Target: DUF3253 domain-containing protein from Sphingomonadales.

Target sequence: MTEQADGSCDATEAIMTLLAARAADATICPSEVARALAADWRAAMPRVHAAVDRLVDGKHVRLSWKGSLMAARDGPYRIGRSTKPDTPPT

Starting minibinder sequence: NNLPPSERLSAEEARFISDAMDMALADMVPVRGSRLYRRVRRQFARIRRALKRRDRRRARRHLRRAWRIFQRINRARPMGRAKKMFLAMLDEV

The two are predicted to dock like this:
């Protein structure tokens, strides 16, 4: 975990923490993340979306809607863990 | 619940509509002080009650009302992301 430096770092950490607390195949909605970041969660949503886009680019998370994976954020979505690694970390 | 199967939302469908409503409200933050935004929120409250009952017909009715109000918002200040959330919800109901 890197130290938090700005709002985008906070959102990245919140996403990964919420996913780590759930089952491997579970998904979370972006509003759940925003609520963890701020009382005014609606205003925090752009920060969540930006962090999500970076995590997708880094292959740390995947996006889906109605159970179907999405290549790009284009409409409503849920956030899930990436697929299992190709190789073990060791 | 005595609704016919075609008029009943699944729990999953209700969750998807609820999630999309949250995202639409967030996309409309720039206009959240307006009377039209407050009217959308009132319709969304009715949708949430219909989702609790898994009542597709009521959810669709209030969503169509919210959509007409949103179109007035969108004409004055285009909100493309919020529009995508509304269209996804309309497709679901």

All structures and effects on binding reported here come from computation, not experiment.

## Design 1: E to I at position 92

Binder residue E92, in helix 4, lies against target K66 and forms a salt bridge with it. With isoleucine in its place, the binder is predicted to bind far worse than the starting design. No reliable bound pose emerges. Loss of the charge pair is a possible cause, although this one comparison cannot establish it.

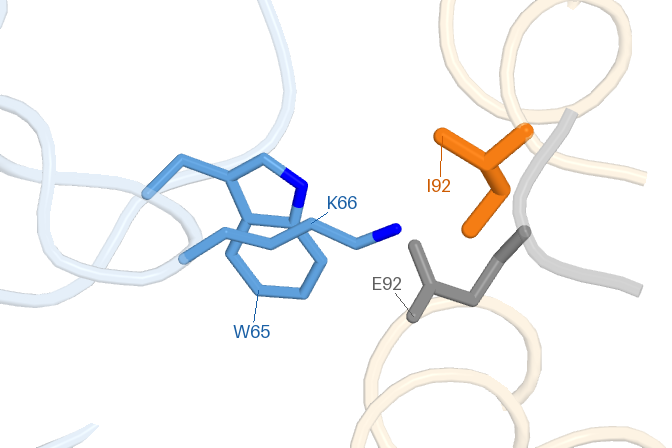
E to I at position 92, with the old side chain in gray, the new one in orange, and target W65 and K66 in blue. These views use one predicted model apiece and draw its polar contacts as dashes; the text goes by what most predictions agree on, which may be fewer bonds.

## Design 2: D to Q at position 22

Binder D22, in helix 1, hydrogen-bonds to target S31, rests against S31 and W41, and forms a salt bridge with R35. The predicted effect of glutamine is a much looser hold on the target. The binder can no longer be placed with confidence. Glutamine is neutral and longer, so it probably sacrifices both the salt bridge and the close fit.

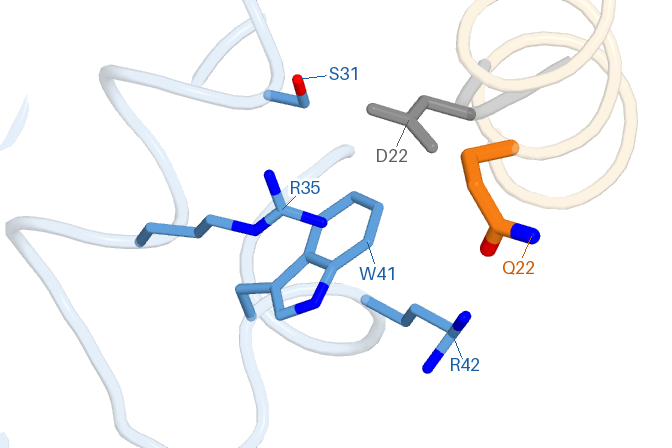
D to Q at position 22, with target S31, R35, W41 and R42.

## Design 3: R to N at position 32

R32 sits in a binder loop and forms a salt bridge with target D40. The edit to asparagine amounts to a predicted gain for binding and is carried forward. N32 makes no stable contact with the target, so the contacts do not explain the improvement.

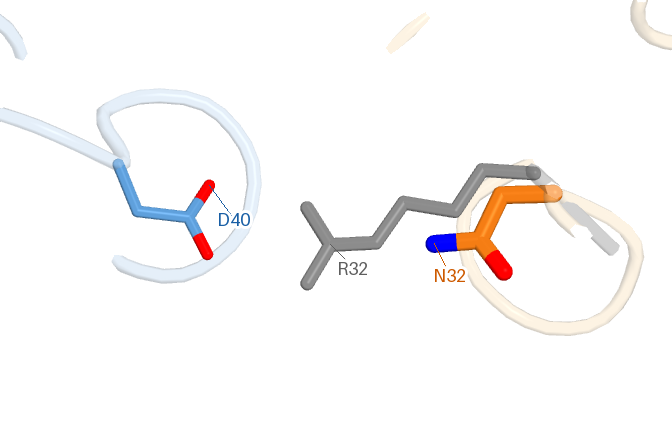
R to N at position 32, with target D40.

## Design 4: D to F at position 22

Phenylalanine replaces the binder aspartate that engages target S31, R35 and W41. The binder ends up with far worse predicted binding than the best design so far. Its position on the target is uncertain. An aromatic ring can supply neither the hydrogen bond nor the salt bridge, and may be too bulky for this site.

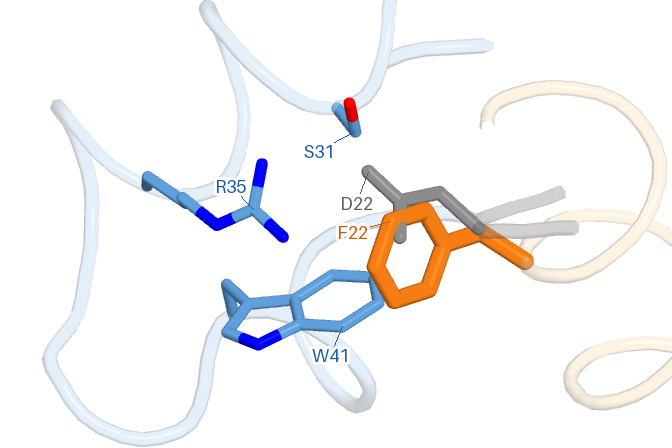
D to F at position 22, with target S31, R35 and W41.

## Design 5: R to E at position 41

Binder R41, in helix 2, places a positive charge close to target R42. With glutamate here, the computed hold on the target is tighter, and the edit is kept alongside N32. E41 forms a salt bridge with target R42, so the gain probably comes from turning a repulsion into an attraction.

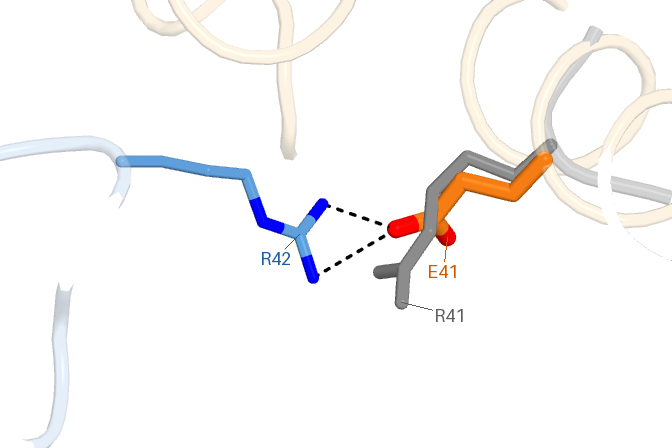
R to E at position 41, with target R42.

## Design 6: E to I at position 92

Isoleucine again replaces the glutamate paired with target K66, now in a binder carrying N32 and E41. The edit is predicted to be about neutral for binding and is not kept. I92 only grazes target W65 and K66, while binder D91 takes up a salt bridge with K66 and binder K84 gains contact with target G75. The substitute bridge, or the improved interface elsewhere, may explain why an edit that is costly in design 1 is tolerated here.

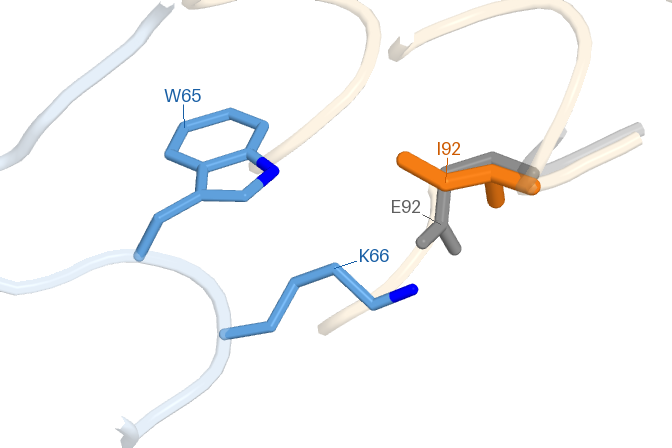
E to I at position 92, with target W65 and K66.

## Design 7: D to L at position 22

Leucine takes the place of binder D22, the partner of target S31, R35 and W41. The resulting binder is expected to bind far worse, and modelling yields no dependable complex. Leucine branches much as aspartate does but is nonpolar, which suggests that a similar shape is not enough.

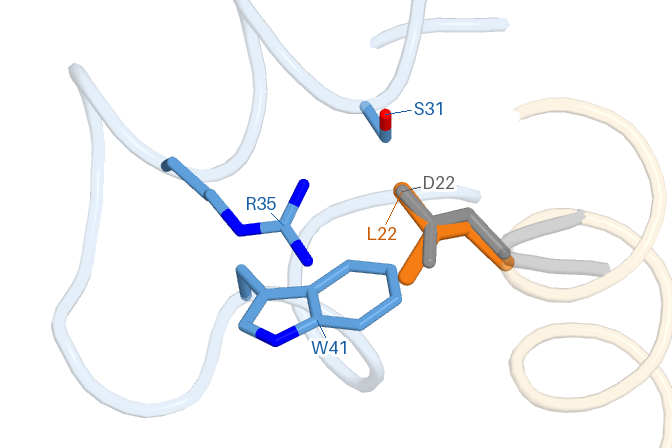
D to L at position 22, overlaid on the earlier design's pose, with target S31, R35 and W41.

## Design 8: A to E at position 26

Binder A26, in helix 1, sits against target R42 and M45. The predicted effect of glutamate is a much weaker grip on the target. No well-defined pose is found. Although an acid could in principle pair with target R42, there is probably too little room for a long, charged side chain beside M45.

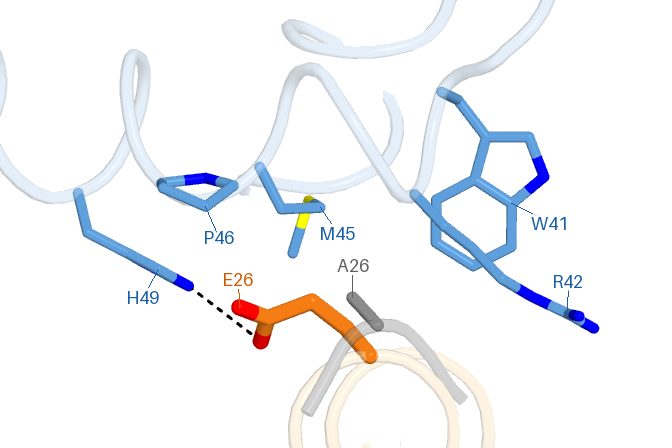
A to E at position 26, with target W41, R42, M45, P46 and H49.

## Design 9: D to G at position 22

Glycine removes the binder side chain that meets target S31, R35 and W41. This counts as a large predicted loss for binding, and the bound arrangement is unresolved. Besides giving up the aspartate's contacts, glycine may destabilize helix 1 by making its backbone more flexible.

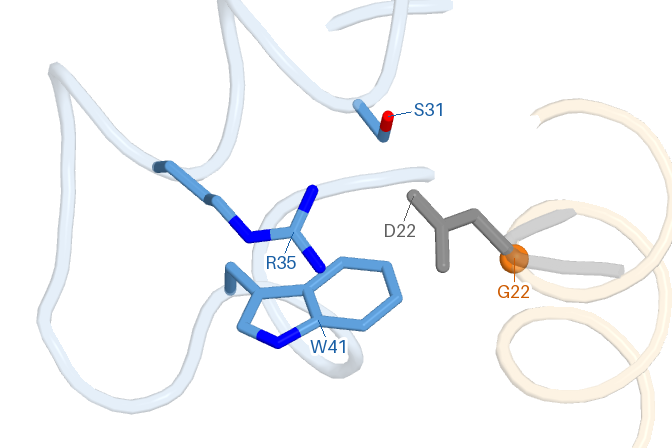
D to G at position 22, overlaid on the earlier design's pose, with target S31, R35 and W41.

## Design 10: R to K at position 15

Binder R15, in helix 1, lies against target R78 despite their like charges. With lysine, the binder is predicted to bind about as well as the best design so far, and R15 stays. K15 loses the packing but remains near R78. The charge is unchanged, which plausibly explains the similar result.

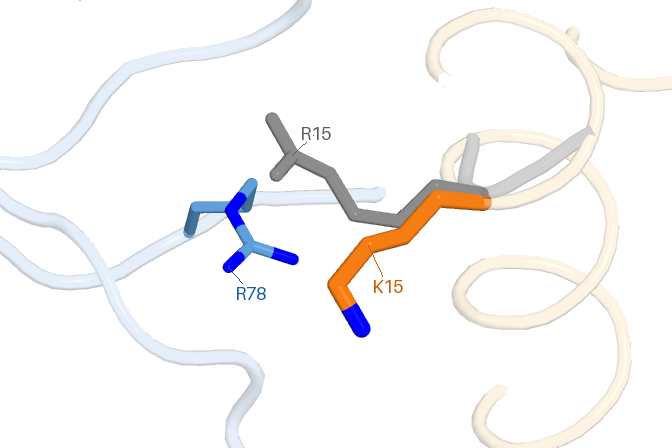
R to K at position 15, with target R78.

## Design 11: D to Y at position 19

Binder D19, in helix 1, contacts target C29 and W65 and forms a salt bridge with R78. Tyrosine makes the modelled hold on the target far looser. The binder has no trustworthy placement, probably because the edit both removes a charge pair and pushes a large ring into a space suited to aspartate.

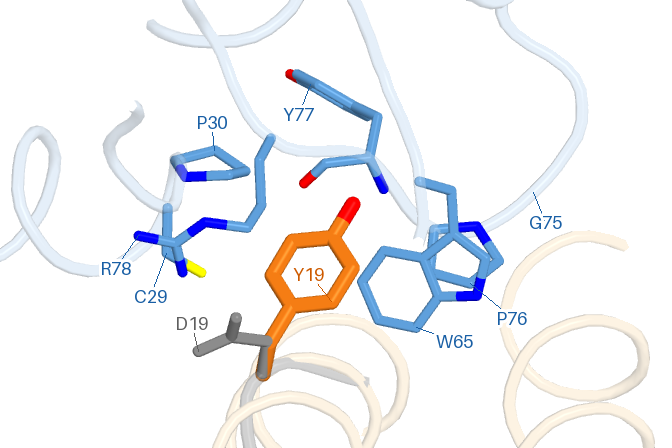
D to Y at position 19, overlaid on the earlier design's pose, with target residues including C29, W65 and R78.

## Design 12: K to T at position 84

Binder K84, in helix 4, forms a salt bridge with target D74. Threonine makes essentially no difference to predicted binding and is not adopted. T84 only brushes target D74, G75 and P76. The lost bridge therefore seems to contribute little, as is common for charge pairs exposed to water.

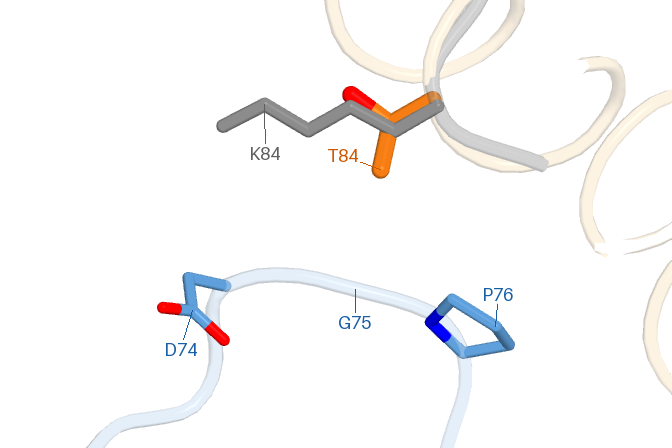
K to T at position 84, with target D74, G75 and P76.

## Design 13: M to V at position 85

Binder M85, in helix 4, covers G75 and P76 in a target loop. With valine, the binder ends up binding worse in the prediction. V85 retains P76 but not G75. Elsewhere, binder F16 gains contact with target R78, and binder D19 loses contact with target W65. Valine probably cannot lie along the loop as the long, flexible methionine does.

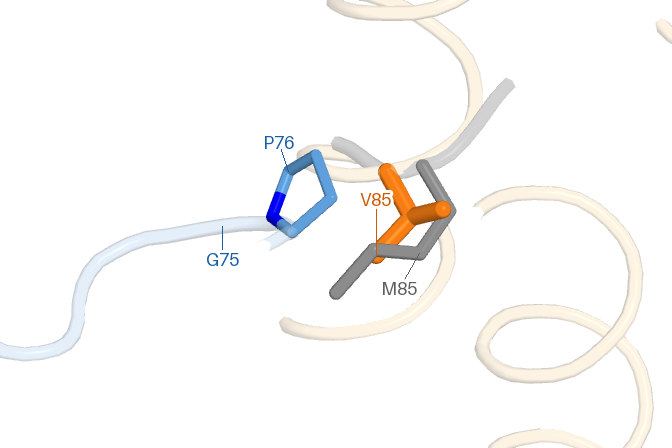
M to V at position 85, with target G75 and P76.

## Design 14: M to G at position 23

In the best design so far, binder M23 in helix 1 nestles against target P30, P76 and Y77. The computed effect of glycine is a looser hold. G23 makes only marginal contact with target M45. The edit probably leaves a hydrophobic patch unfilled and may also weaken the helix.

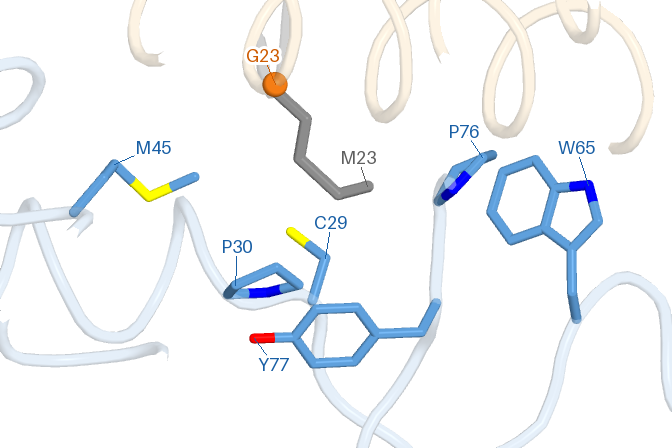
M to G at position 23, with target residues including P30, M45, P76 and Y77.

## Design 15: M to L at position 85

Leucine replaces the binder methionine that spans target G75 and P76. The edit is a predicted loss for binding. L85 keeps only P76, although binder M23 gains contact with target M45. Leucine and valine both miss G75, suggesting that the reach of an unbranched chain matters in addition to hydrophobicity.

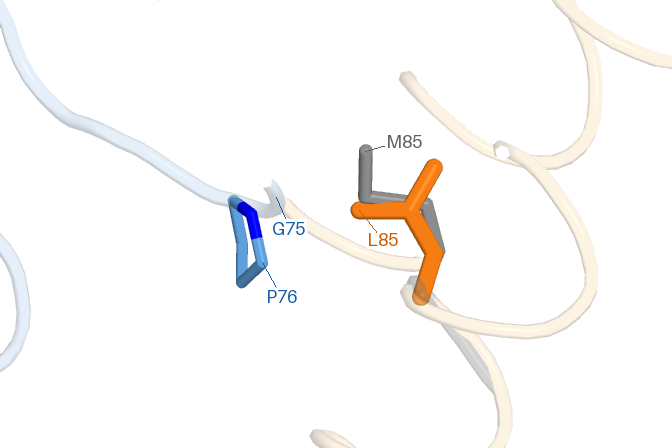
M to L at position 85, with target G75 and P76.

## Design 16: D to S at position 22

Serine shortens the binder side chain that bonds to target S31 and R35 and leans on W41. The binder is predicted to bind worse. S22 still touches W41, but the hydrogen bond and salt bridge are gone. Being small and polar, serine may fit the site without replacing what the carboxylate provides.

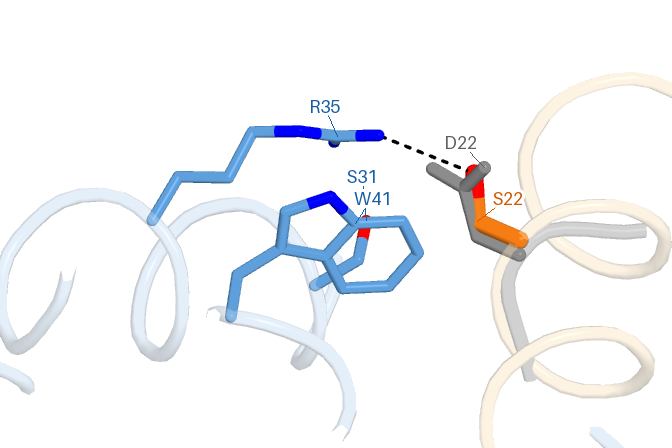
D to S at position 22, with target S31, R35 and W41.

## Design 17: A to Y at position 26

Tyrosine replaces the binder alanine lying against target R42 and M45. The expected hold on the target is far looser, and no credible pose is obtained. Glutamate and tyrosine differ in chemistry but are both much larger than alanine, so crowding is the likeliest shared cause.

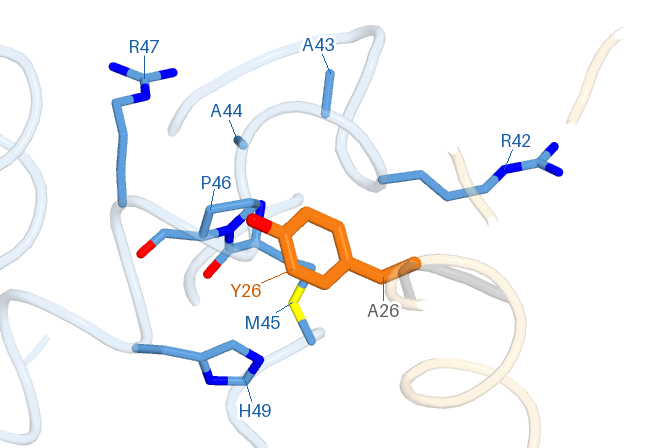
A to Y at position 26, overlaid on the earlier design's pose, with target residues including R42, M45 and P46.

## Design 18: D to N at position 22

Asparagine puts an amide in place of the binder carboxylate beside target S31, R35 and W41. The result is a large computed loss for binding. N22 still rests on S31 and W41 but forms neither the hydrogen bond nor the salt bridge. Binder A20 gains contact with target P76, and binder R15 loses its packing against target R78. With size nearly unchanged, the loss points to the charged group, although the contacts do not explain why serine costs less.

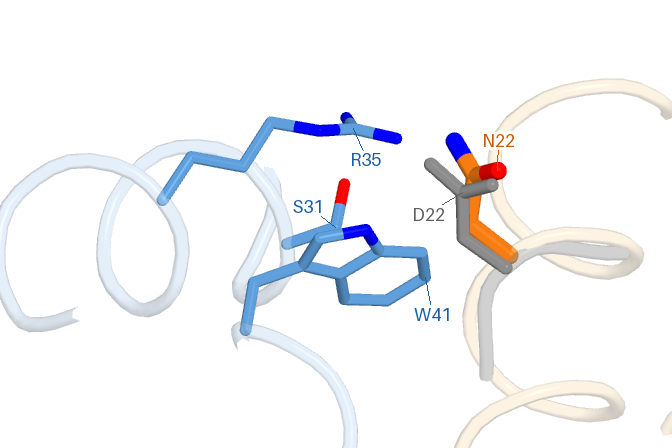
D to N at position 22, with target S31, R35 and W41.

## Design 19: F to D at position 16

Binder F16, in helix 1, lies against target W65 and K66 in the best design so far. With aspartate, the binder is predicted to bind better, and the edit is kept. D16 retains the W65 contact and forms a salt bridge with target R78. Binder R15 gains a hydrogen bond to the backbone of target T27, binder K84 gains contact with target G75, and binder M23 loses contact with target Y77. The added acid probably helps by joining binder D19 at R78, and may offset the nearby positive charge of R15.

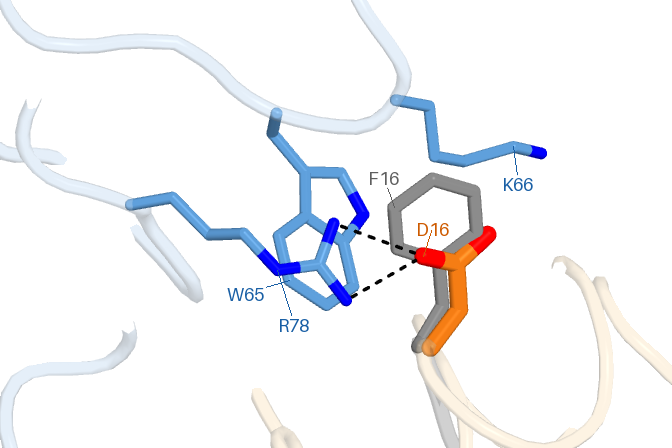
F to D at position 16, with target W65, K66 and R78.

## Final design

Design 19 is the best overall. It carries R to N at position 32, R to E at position 41 and F to D at position 16. It is predicted to bind far better than the starting design, and its interface is modelled with confidence.

Final sequence: NNLPPSERLSAEEARDISDAMDMALADMVPVNGSRLYRRVERQFARIRRALKRRDRRRARRHLRRAWRIFQRINRARPMGRAKKMFLAMLDEV

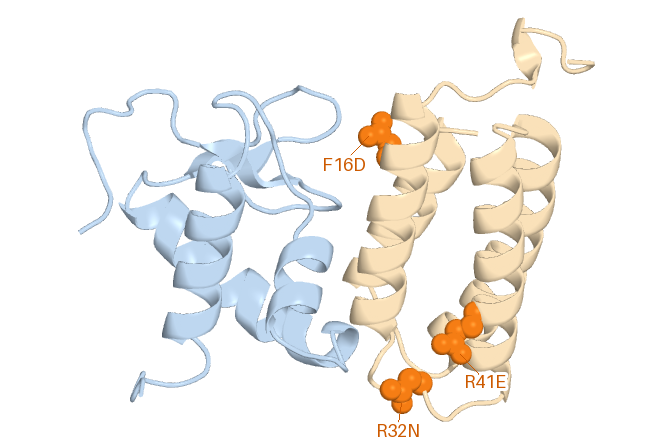
The final complex, with the target in pale blue, the binder in pale orange and the side chains that differ from the start as orange spheres.

## What the predictions favor

The predictions favor acidic side chains facing this target's arginines: binder D22 at target R35, binder D16 and D19 at target R78, and binder E41 at target R42. Aspartate outperforms every alternative tried at position 22, where it also hydrogen-bonds to target S31. Nonpolar contacts appear to depend on size and reach, with a small alanine preferred at binder position 26 and methionines at 23 and 85 against target P76 and its surroundings.

Not every salt bridge is needed. Binder K84 can become threonine at little predicted cost, isoleucine at 92 is tolerated in the improved background only, and asparagine is favored over a bridging arginine at 32. Position 15 accepts arginine or lysine.

The predictions argue against neutral replacements at binder position 22, tyrosine at 19, large side chains at 26, glycine at 23, shorter branched residues at 85, and a positive charge at 41 facing target R42.